Interviewer: The target is the UPF0235 protein C15orf40 homolog from Muroidea, possibly a single domain of it: MPKKAGATSKGKNQTKEPETPPPPTGPVATDSKGFVTIAIHAKPGSKQNAVTDLNTEAVGVAIAAPPSEGEANAELCRYLSKVLDLRKSDVVLDKGGKSREKVVKLLASTTPEEVLEKLRTEAEKK

The starting design is an 80-residue minibinder: SEYEMERRLNSIIYDMQYLLDEAKYLKYNGASDYEIKDVLEEIFSILDNRVYELYKEYNSVNSEELYDVIDEAYYIYDSL

Structure prediction before any mutation:
Amino acid sequence: MPKKAGATSKGKNQTKEPETPPPPTGPVATDSKGFVTIAIHAKPGSKQNAVTDLNTEAVGVAIAAPPSEGEANAELCRYLSKVLDLRKSDVVLDKGGKSREKVVKLLASTTPEEVLEKLRTEAEKK
Amino acid sequence: SEYEMERRLNSIIYDMQYLLDEAKYLKYNGASDYEIKDVLEEIFSILDNRVYELYKEYNSVNSEELYDVIDEAYYIYDSL
């Protein structure tokens, strides 16, 4: 007897299975207005800025700033502007000001592929 | 020293956890949103002062326990 398909696994009362199908674009995507966005898992309070990992859900970023919301967010954007070779004003926090799960939006002409390559290169530094 | 930073950080986390538990107890017992937020704001004050100063002194306070408390405090706060 087949189980009822209850399409209800949306992260509450959820029992642990892999809930979301992987997005086709990974952690760097394009939003509905055409801006490139980066899903970030932020790690403030670190000694050094670093891209620590790249996975399908998010880019892990260690942030050399106090865990205060404002300072950590500002340093994240400054660091990414240097990694991506963009103006500081072109890297903005779109979502997640208080959360370690953040979305950064890029206001410059670029592609998800270029961004991901630069992030990957930064992740390989020591 | 690295051990001194960890001891001081653990003491701070203990104080923040105590406040978080108090906020959860108040919420469970139906306290007003204002009262719950007042306790949570004390956690945020600790973050902005005691944790901030510890980071400035040691240049590192990265702790999953610290972030778990902060995350839960913001989660409750934003739900009110």
């Amino acid at each position: 007897m087949p189980k009822k398909a209850g399409a209800t696994s949306k992260g509450k009362n959820q029992t642990k299975e892999p809930e979301t199908p992987p997005p086709p674009t990974g952690p760097v995507a394009t939003d509905s207005k055409g801006f490139v966005t980066i899903a970030i898992h932020a790690k403030p309070g670190s000694k050094q800025n670093a891209v620590t990992d790249l996975n399908t859900e998010a880019v892990g970023v260690a942030i050399a700033a106090p865990p205060s919301e404002g300072e950590a967010n500002a340093e994240l954007c400054r660091y990414l502007s240097k990694v991506l070779d963009l103006r500081k004003s072109d890297v903005v926090l779109d979502k997640g000001g208080k959360s370690r799960e953040k979305v950064v939006k890029l206001l410059a002409s670029t592609t998800p592929e270029e961004v991901l390559e630069k992030l990957r290169t930064e992740a390989e530094k020591k | 020293s690295e051990y001194e930073m960890e001891r001081r950080l653990n003491s701070i986390i203990y104080d923040m956890q105590y406040l978080l538990d108090e906020a959860k107890y108040l919420k469970y017992n139906g306290a007003s949103d204002y009262e719950i937020k007042d306790v949570l704001e004390e956690i945020f004050s600790i973050l902005d002062n005691r944790v901030y100063e510890l980071y400035k002194e040691y240049n590192s306070v990265n702790s999953e326990e610290l972030y778990d408390v902060i995350d839960e405090a913001y989660y409750i706060y934003d739900s009110l």

How does it sit on the target?

Designer: It has no well-defined placement, so its contacts can't be assigned. The structures here are modelled, and every binding effect is a prediction drawn from them, not a measurement.

Interviewer: The first candidate changes the binder with isoleucine in place of Lys56 in helix 2, glutamate in place of Asn59 in a loop, and aspartate in place of Tyr74 in helix 3. Is it a stronger binder?

Designer: No, it's predicted to be weaker. Its placement is also uncertain, so no contact explains the loss, and no single swap can be blamed. The starting design remains the parent sequence, the best so far, on which each candidate is built.

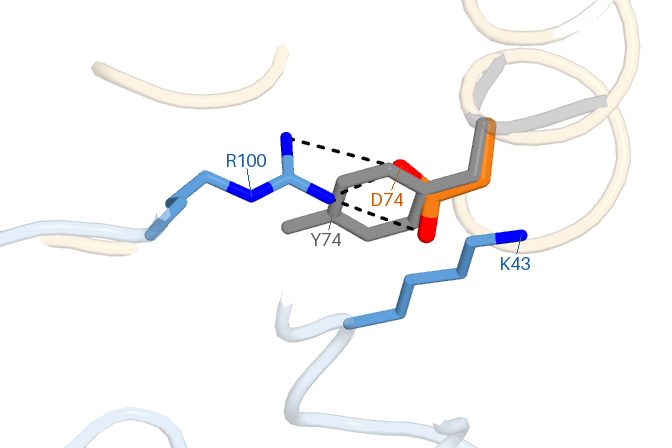
Aspartate in place of Tyr74 near target Lys43 and Arg100, with the old binder laid onto the new pose (old side chain gray, new one orange, target residues blue). Each close-up shows one of several predicted models, with close polar atoms joined by dashes; the text counts only contacts that most of the models share.

Interviewer: Would alanine in place of Ser60, in the binder's loop, bind better or worse than the parent sequence?

Designer: Neither; the prediction is about the same. Removing the hydroxyl leaves the pose unsettled, and the swap isn't kept.

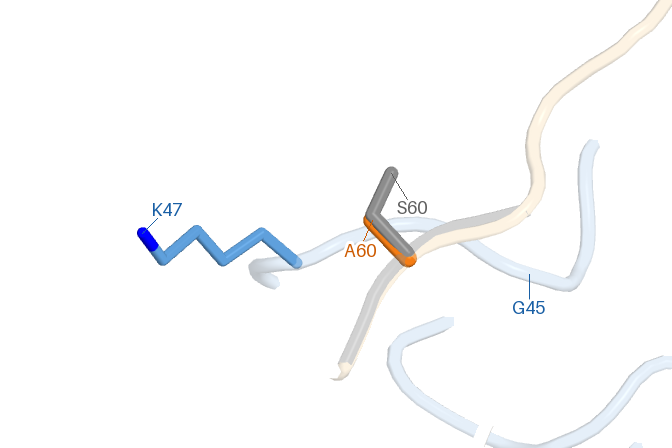
Alanine in place of Ser60, with target Gly45 and Lys47.

Interviewer: Take histidine in place of Tyr55 in helix 2, with serine in place of Tyr74 and asparagine in place of Asp78 in helix 3. Is that going to bind worse?

Designer: Yes, it's predicted to be worse. Losing two large aromatic side chains may remove useful packing surface, but there's no reliable pose to support that guess.

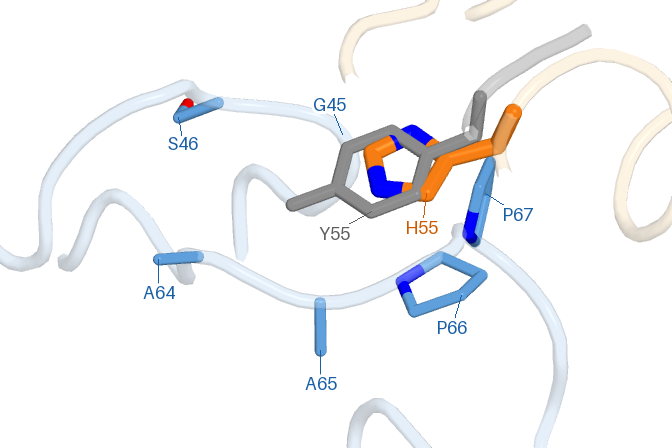
Histidine in place of Tyr55, with target Gly45, Ser46 and Ala64 through Pro67.

Interviewer: Should lysine in place of Tyr18, in helix 1, be avoided?

Designer: Not necessarily; it's computed to be neutral. The lysine makes no lasting contact with the target, which may be why it matters little.

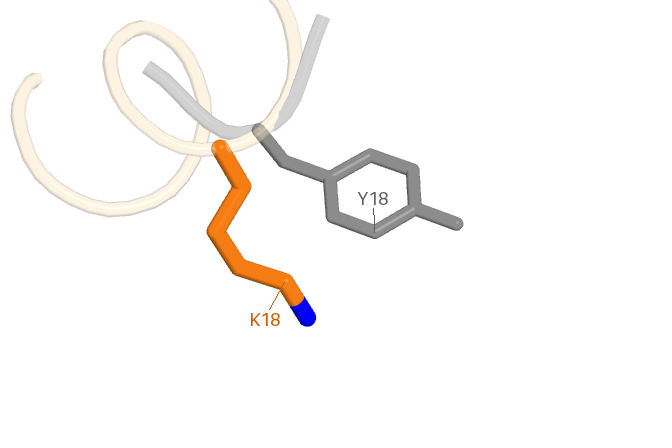
Lysine in place of Tyr18, with no target residue close enough to draw.

Interviewer: Tell me plainly whether serine in place of the loop's Asn59 helps or harms binding.

Designer: Neither, really, in the prediction. One small polar side chain replaces another, and the placement stays unresolved. The parent sequence is still the starting design.

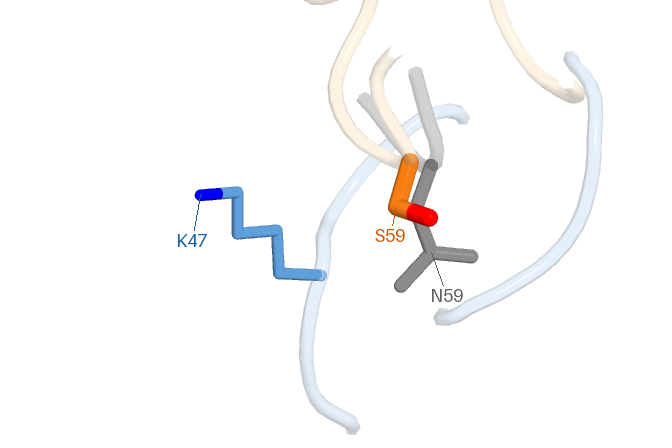
Serine in place of Asn59, with target Lys47.

Interviewer: Is methionine in place of Ile70, in helix 3, expected to increase affinity?

Designer: Yes, a large increase is expected. The binder now has a defined pose, with Met70 resting against target Pro67 and Arg100. Methionine is longer and more flexible than the branched isoleucine, so it may better reach the proline ring and the arginine's hydrocarbon stretch. This becomes the parent sequence.

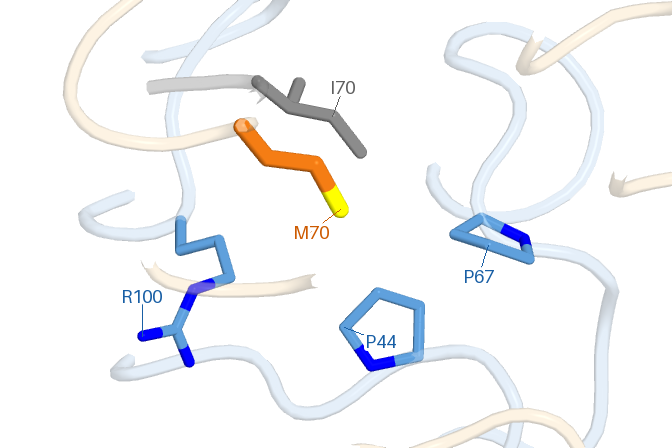
Methionine in place of Ile70, with target Pro44, Pro67 and Arg100.

Interviewer: In that pose, the binder's loop residue Val61 touches target Pro67 and forms a backbone-to-backbone hydrogen bond with target Gly45. Does asparagine in place of Val61 make a stronger binder?

Designer: No, it's predicted to be far weaker, and the defined pose disappears. Asparagine could make the same backbone bond in principle, so the likely problem is a polar amide where a nonpolar side chain meets proline.

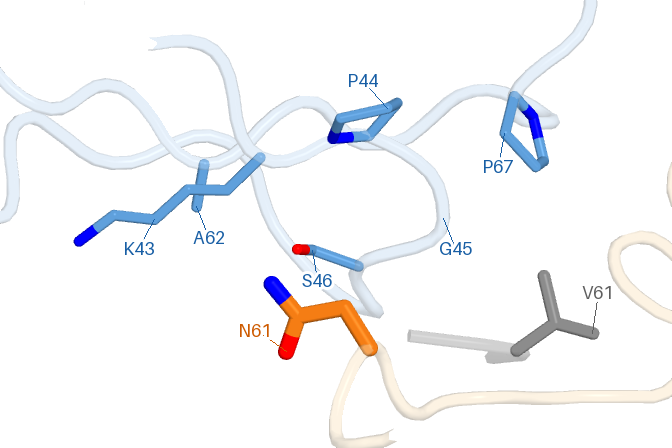
Asparagine in place of Val61, laid onto the earlier design's pose, with target Lys43 through Ser46, Ala62 and Pro67.

Interviewer: Binder Tyr74 lies against target Lys98 and Ser99. Would tryptophan in place of Tyr74 bind better or worse than the parent sequence?

Designer: Far worse, by prediction, with no dependable placement. The bulkier double ring may not fit where tyrosine does, so being aromatic seems insufficient here.

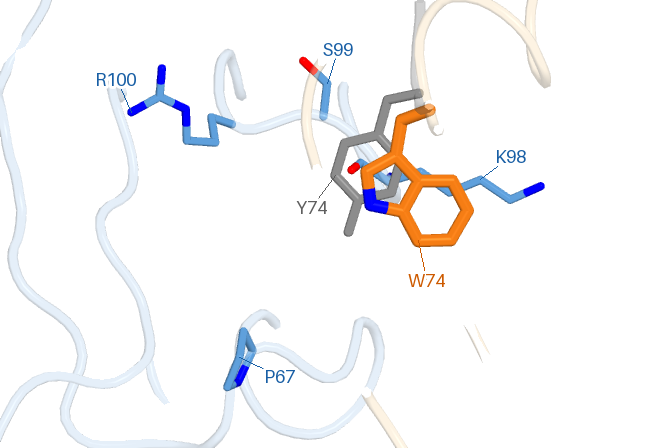
Tryptophan in place of Tyr74, with target Pro67, Lys98, Ser99 and Arg100.

Interviewer: Binder Glu2, in helix 1, has no persistent target contact. Is the candidate with valine in place of Glu2 going to bind worse?

Designer: No, it's expected to bind about equally. Valine doesn't engage the target either, which fits a position outside the interface. Glu2 stays.

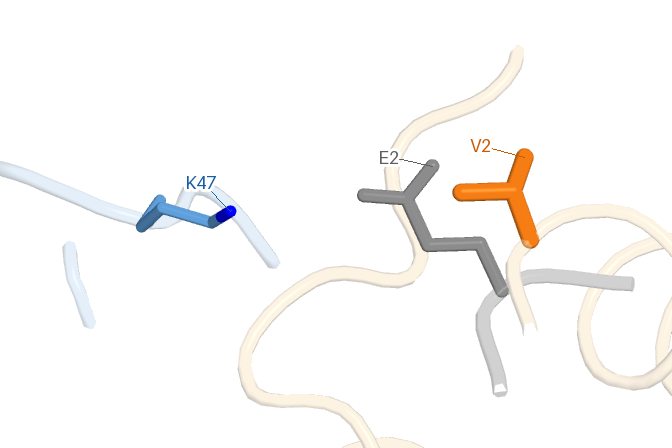
Valine in place of Glu2, with target Lys47.

Interviewer: Now take aspartate in place of Phe44, alanine in place of Ser60 and aspartate in place of Asn62. Phe44, in helix 2, leans on target Lys98. In the loop, Ser60 grazes target Gly45 and Lys47, while Asn62 shares a backbone hydrogen bond with that glycine. Should this combination be avoided?

Designer: No, it boosts predicted binding. Asp44 forms a salt bridge with target Lys98. Asp62 keeps the backbone bond and adds contact with target Ser46, while Ala60 still only brushes its neighbors. Elsewhere, binder Val61 settles against target Gly45, and binder Tyr67 gains a hydrogen bond to the backbone of target Lys43.

Acidic side chains plausibly suit these lysine-bearing target loops. The alanine swap is neutral alone in the starting design, but neither aspartate is tried alone, so the credit goes to the set. All three join Met70 in the parent sequence.

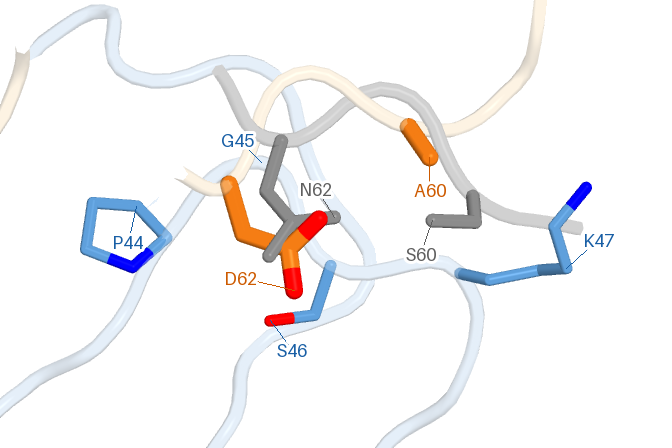
Aspartate in place of Asn62 and alanine in place of Ser60, with target Pro44 through Lys47.

Interviewer: Consider isoleucine in place of Leu47, serine in place of Tyr55 and leucine in place of Met70. Leu47, in helix 2, just reaches target Pro67, and Met70 meets target Pro67 and Arg100. Tyr55 covers target Gly45, Ala65 and Pro66, and hydrogen-bonds to the target backbone at Ser46 and Ala65. Plainly, does this help or harm?

Designer: It harms predicted binding greatly, and the pose becomes uncertain. Serine lacks tyrosine's ring and reach, and leucine may not pack as methionine does, but the three effects can't be separated.

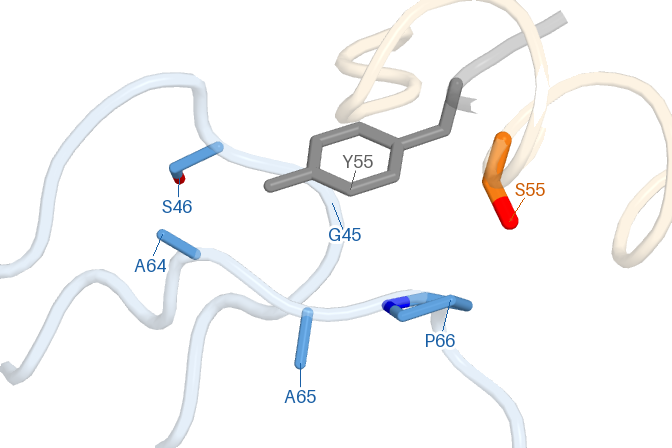
Serine in place of Tyr55, with target Gly45, Ser46 and Ala64 through Pro66.

Interviewer: Another candidate has asparagine in place of Asp44, phenylalanine in place of Val51 and histidine in place of Tyr77. Asp44 pairs with target Lys98, Tyr77 in helix 3 rests on that same lysine, and Val51 in helix 2 touches target Pro67. Is affinity expected to increase?

Designer: No; a large decrease is expected, with no clear placement. Neutral asparagine can't form the salt bridge, phenylalanine may crowd the proline, and histidine offers the lysine a smaller ring. Any of these could contribute.

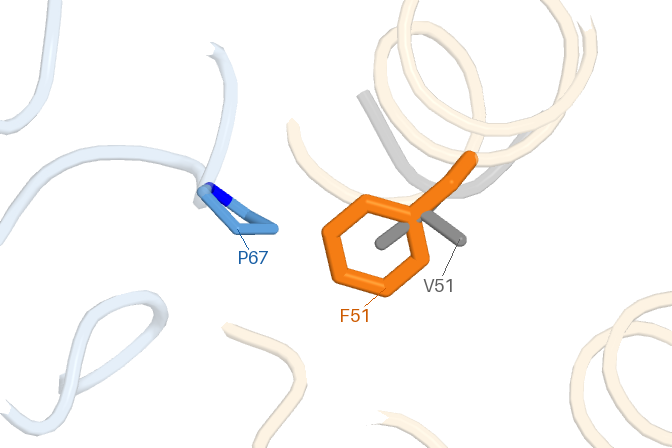
Phenylalanine in place of Val51, with target Pro67.

Interviewer: Back to binder Tyr55, with its ring packing and its hydrogen bonds to the target backbone. Does tryptophan in place of Tyr55 give a stronger binder?

Designer: No, a weaker one is predicted. Tryptophan still covers target Gly45, Ala65 and Pro66, but the bonds to target Ser46 and Ala65 are gone. That suggests tyrosine's hydroxyl supplies something a larger ring can't replace.

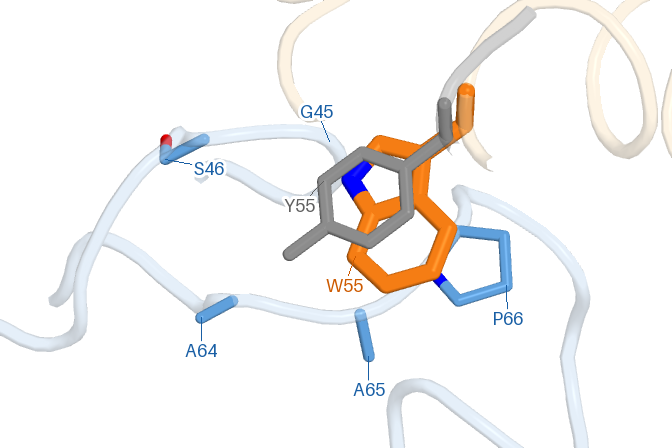
Tryptophan in place of Tyr55, with target Gly45, Ser46 and Ala64 through Pro66.

Interviewer: What about phenylalanine in place of Val51 alone, at that contact with target Pro67? Better or worse than the parent sequence?

Designer: Far worse in the prediction, and the binder loses its settled pose. The space beside the proline probably admits only a small side chain. This swap could account for the earlier triple's loss, though that doesn't show its two companions are harmless.

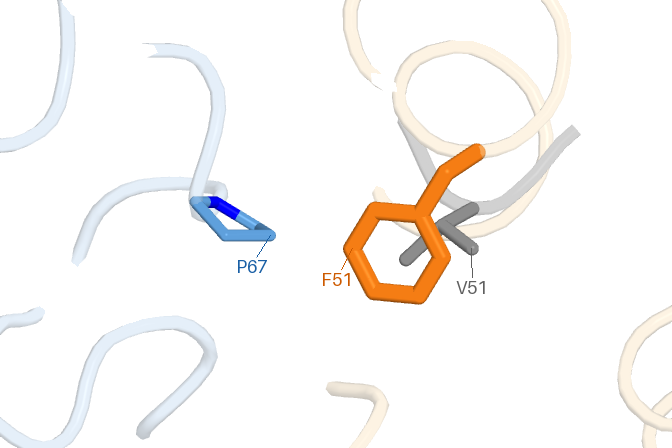
Phenylalanine in place of Val51 as a single swap, with target Pro67.

Interviewer: Binder Asp71, in helix 3, forms a salt bridge with target Arg100. Is glycine in place of Asp71 going to make binding worse?

Designer: Yes, much worse, as modelled. Gly71 has no stable target contact. Binder Met70 also loses its contact with that arginine, and binder Asp48 loses its hydrogen bond to target Ser68. The salt bridge may hold the arginine in position for packing, and glycine may also loosen the helix.

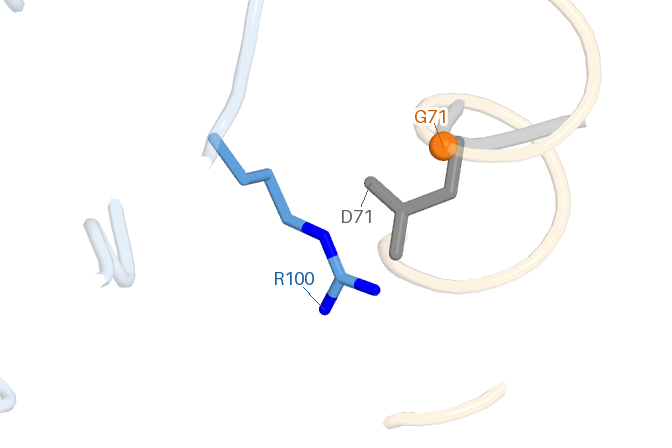
Glycine in place of Asp71, with target Arg100.

Interviewer: Binder Tyr55 bridges the target loops around Gly45 and Ala65. Should asparagine in place of Tyr55 be avoided?

Designer: Yes, predicted binding drops sharply. Asn55 touches only target Pro66, without tyrosine's hydrogen bonds, and binder Val61 no longer packs against target Gly45. Asparagine is polar but probably too short. Tryptophan preserves the packing and costs less, which suggests that both ring and hydroxyl count.

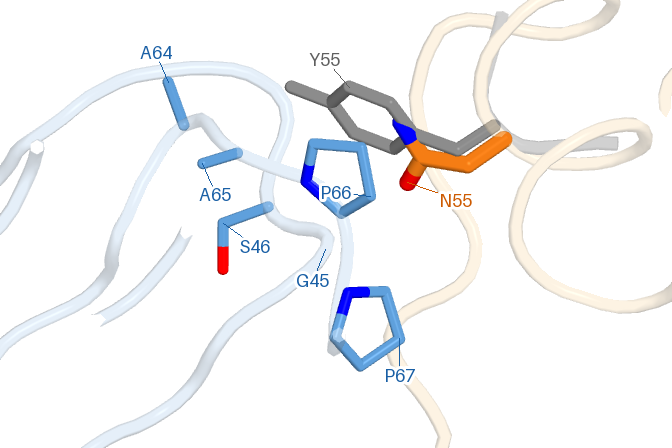
Asparagine in place of Tyr55, with target Gly45, Ser46 and Ala64 through Pro67.

Interviewer: Binder Tyr67, in helix 3, nestles against target Lys43, Pro44 and Arg100, and hydrogen-bonds to the backbone of the first two. Tell me plainly whether valine in place of Tyr67 helps or harms.

Designer: It harms predicted binding severely, leaving no trustworthy pose. Valine has neither the broad ring nor the hydroxyl, so it probably can't sustain either kind of contact.

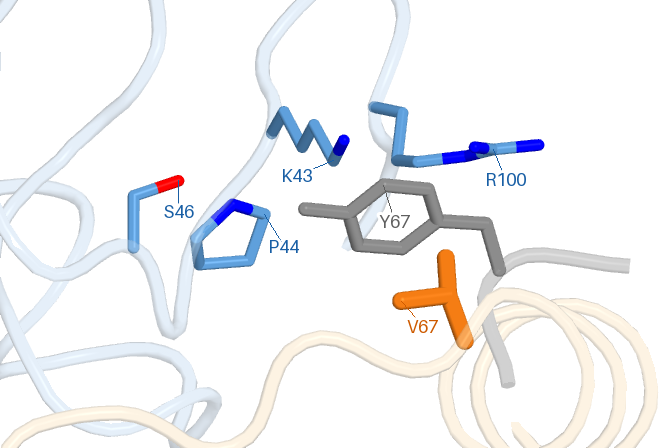
Valine in place of Tyr67, with target Lys43, Pro44, Ser46 and Arg100.

Interviewer: Which design comes out best overall?

Designer: The one with methionine in place of Ile70, aspartate in place of Phe44, alanine in place of Ser60 and aspartate in place of Asn62. It's predicted to bind far better than the start, with a confidently modelled interface.

Its sequence is: SEYEMERRLNSIIYDMQYLLDEAKYLKYNGASDYEIKDVLEEIDSILDNRVYELYKEYNAVDSEELYDVMDEAYYIYDSL

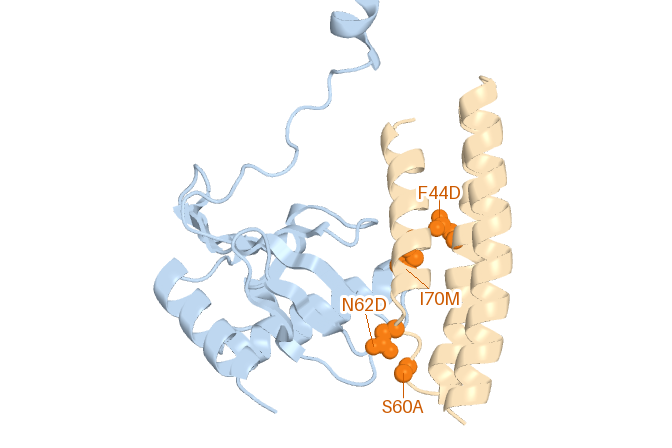
The whole final complex, with the target pale blue, the binder pale orange and the side chains that differ from the start as orange spheres.

Interviewer: So what does this target want from a binder?

Designer: The predictions favor a close fit to a site made mostly of loops. Around target Pro67, they favor nonpolar binder side chains of particular shapes: compact Val51 and Val61, and flexible Met70. They favor tyrosine at binder positions 55 and 67, where it both packs and hydrogen-bonds to the target backbone, while the binder's own backbone at 61 and 62 bonds to target Gly45.

They also favor acids facing the target's basic loop, with binder Asp71 at target Arg100 and, on less direct evidence, binder Asp44 at target Lys98. Binder Tyr74 and Tyr77 pack against that lysine. Binder Asp48 and Tyr52 add hydrogen bonds to target Ser68 and Glu71 respectively, though no swap tests them. Binder Asp78 sits near the like-charged target Glu19, a possible repulsion that no candidate isolates.

The predictions argue against extra bulk at binder positions 51 and 74, a polar side chain at 61, giving up the tyrosines at 55 and 67, and trading the acid at 71 for glycine.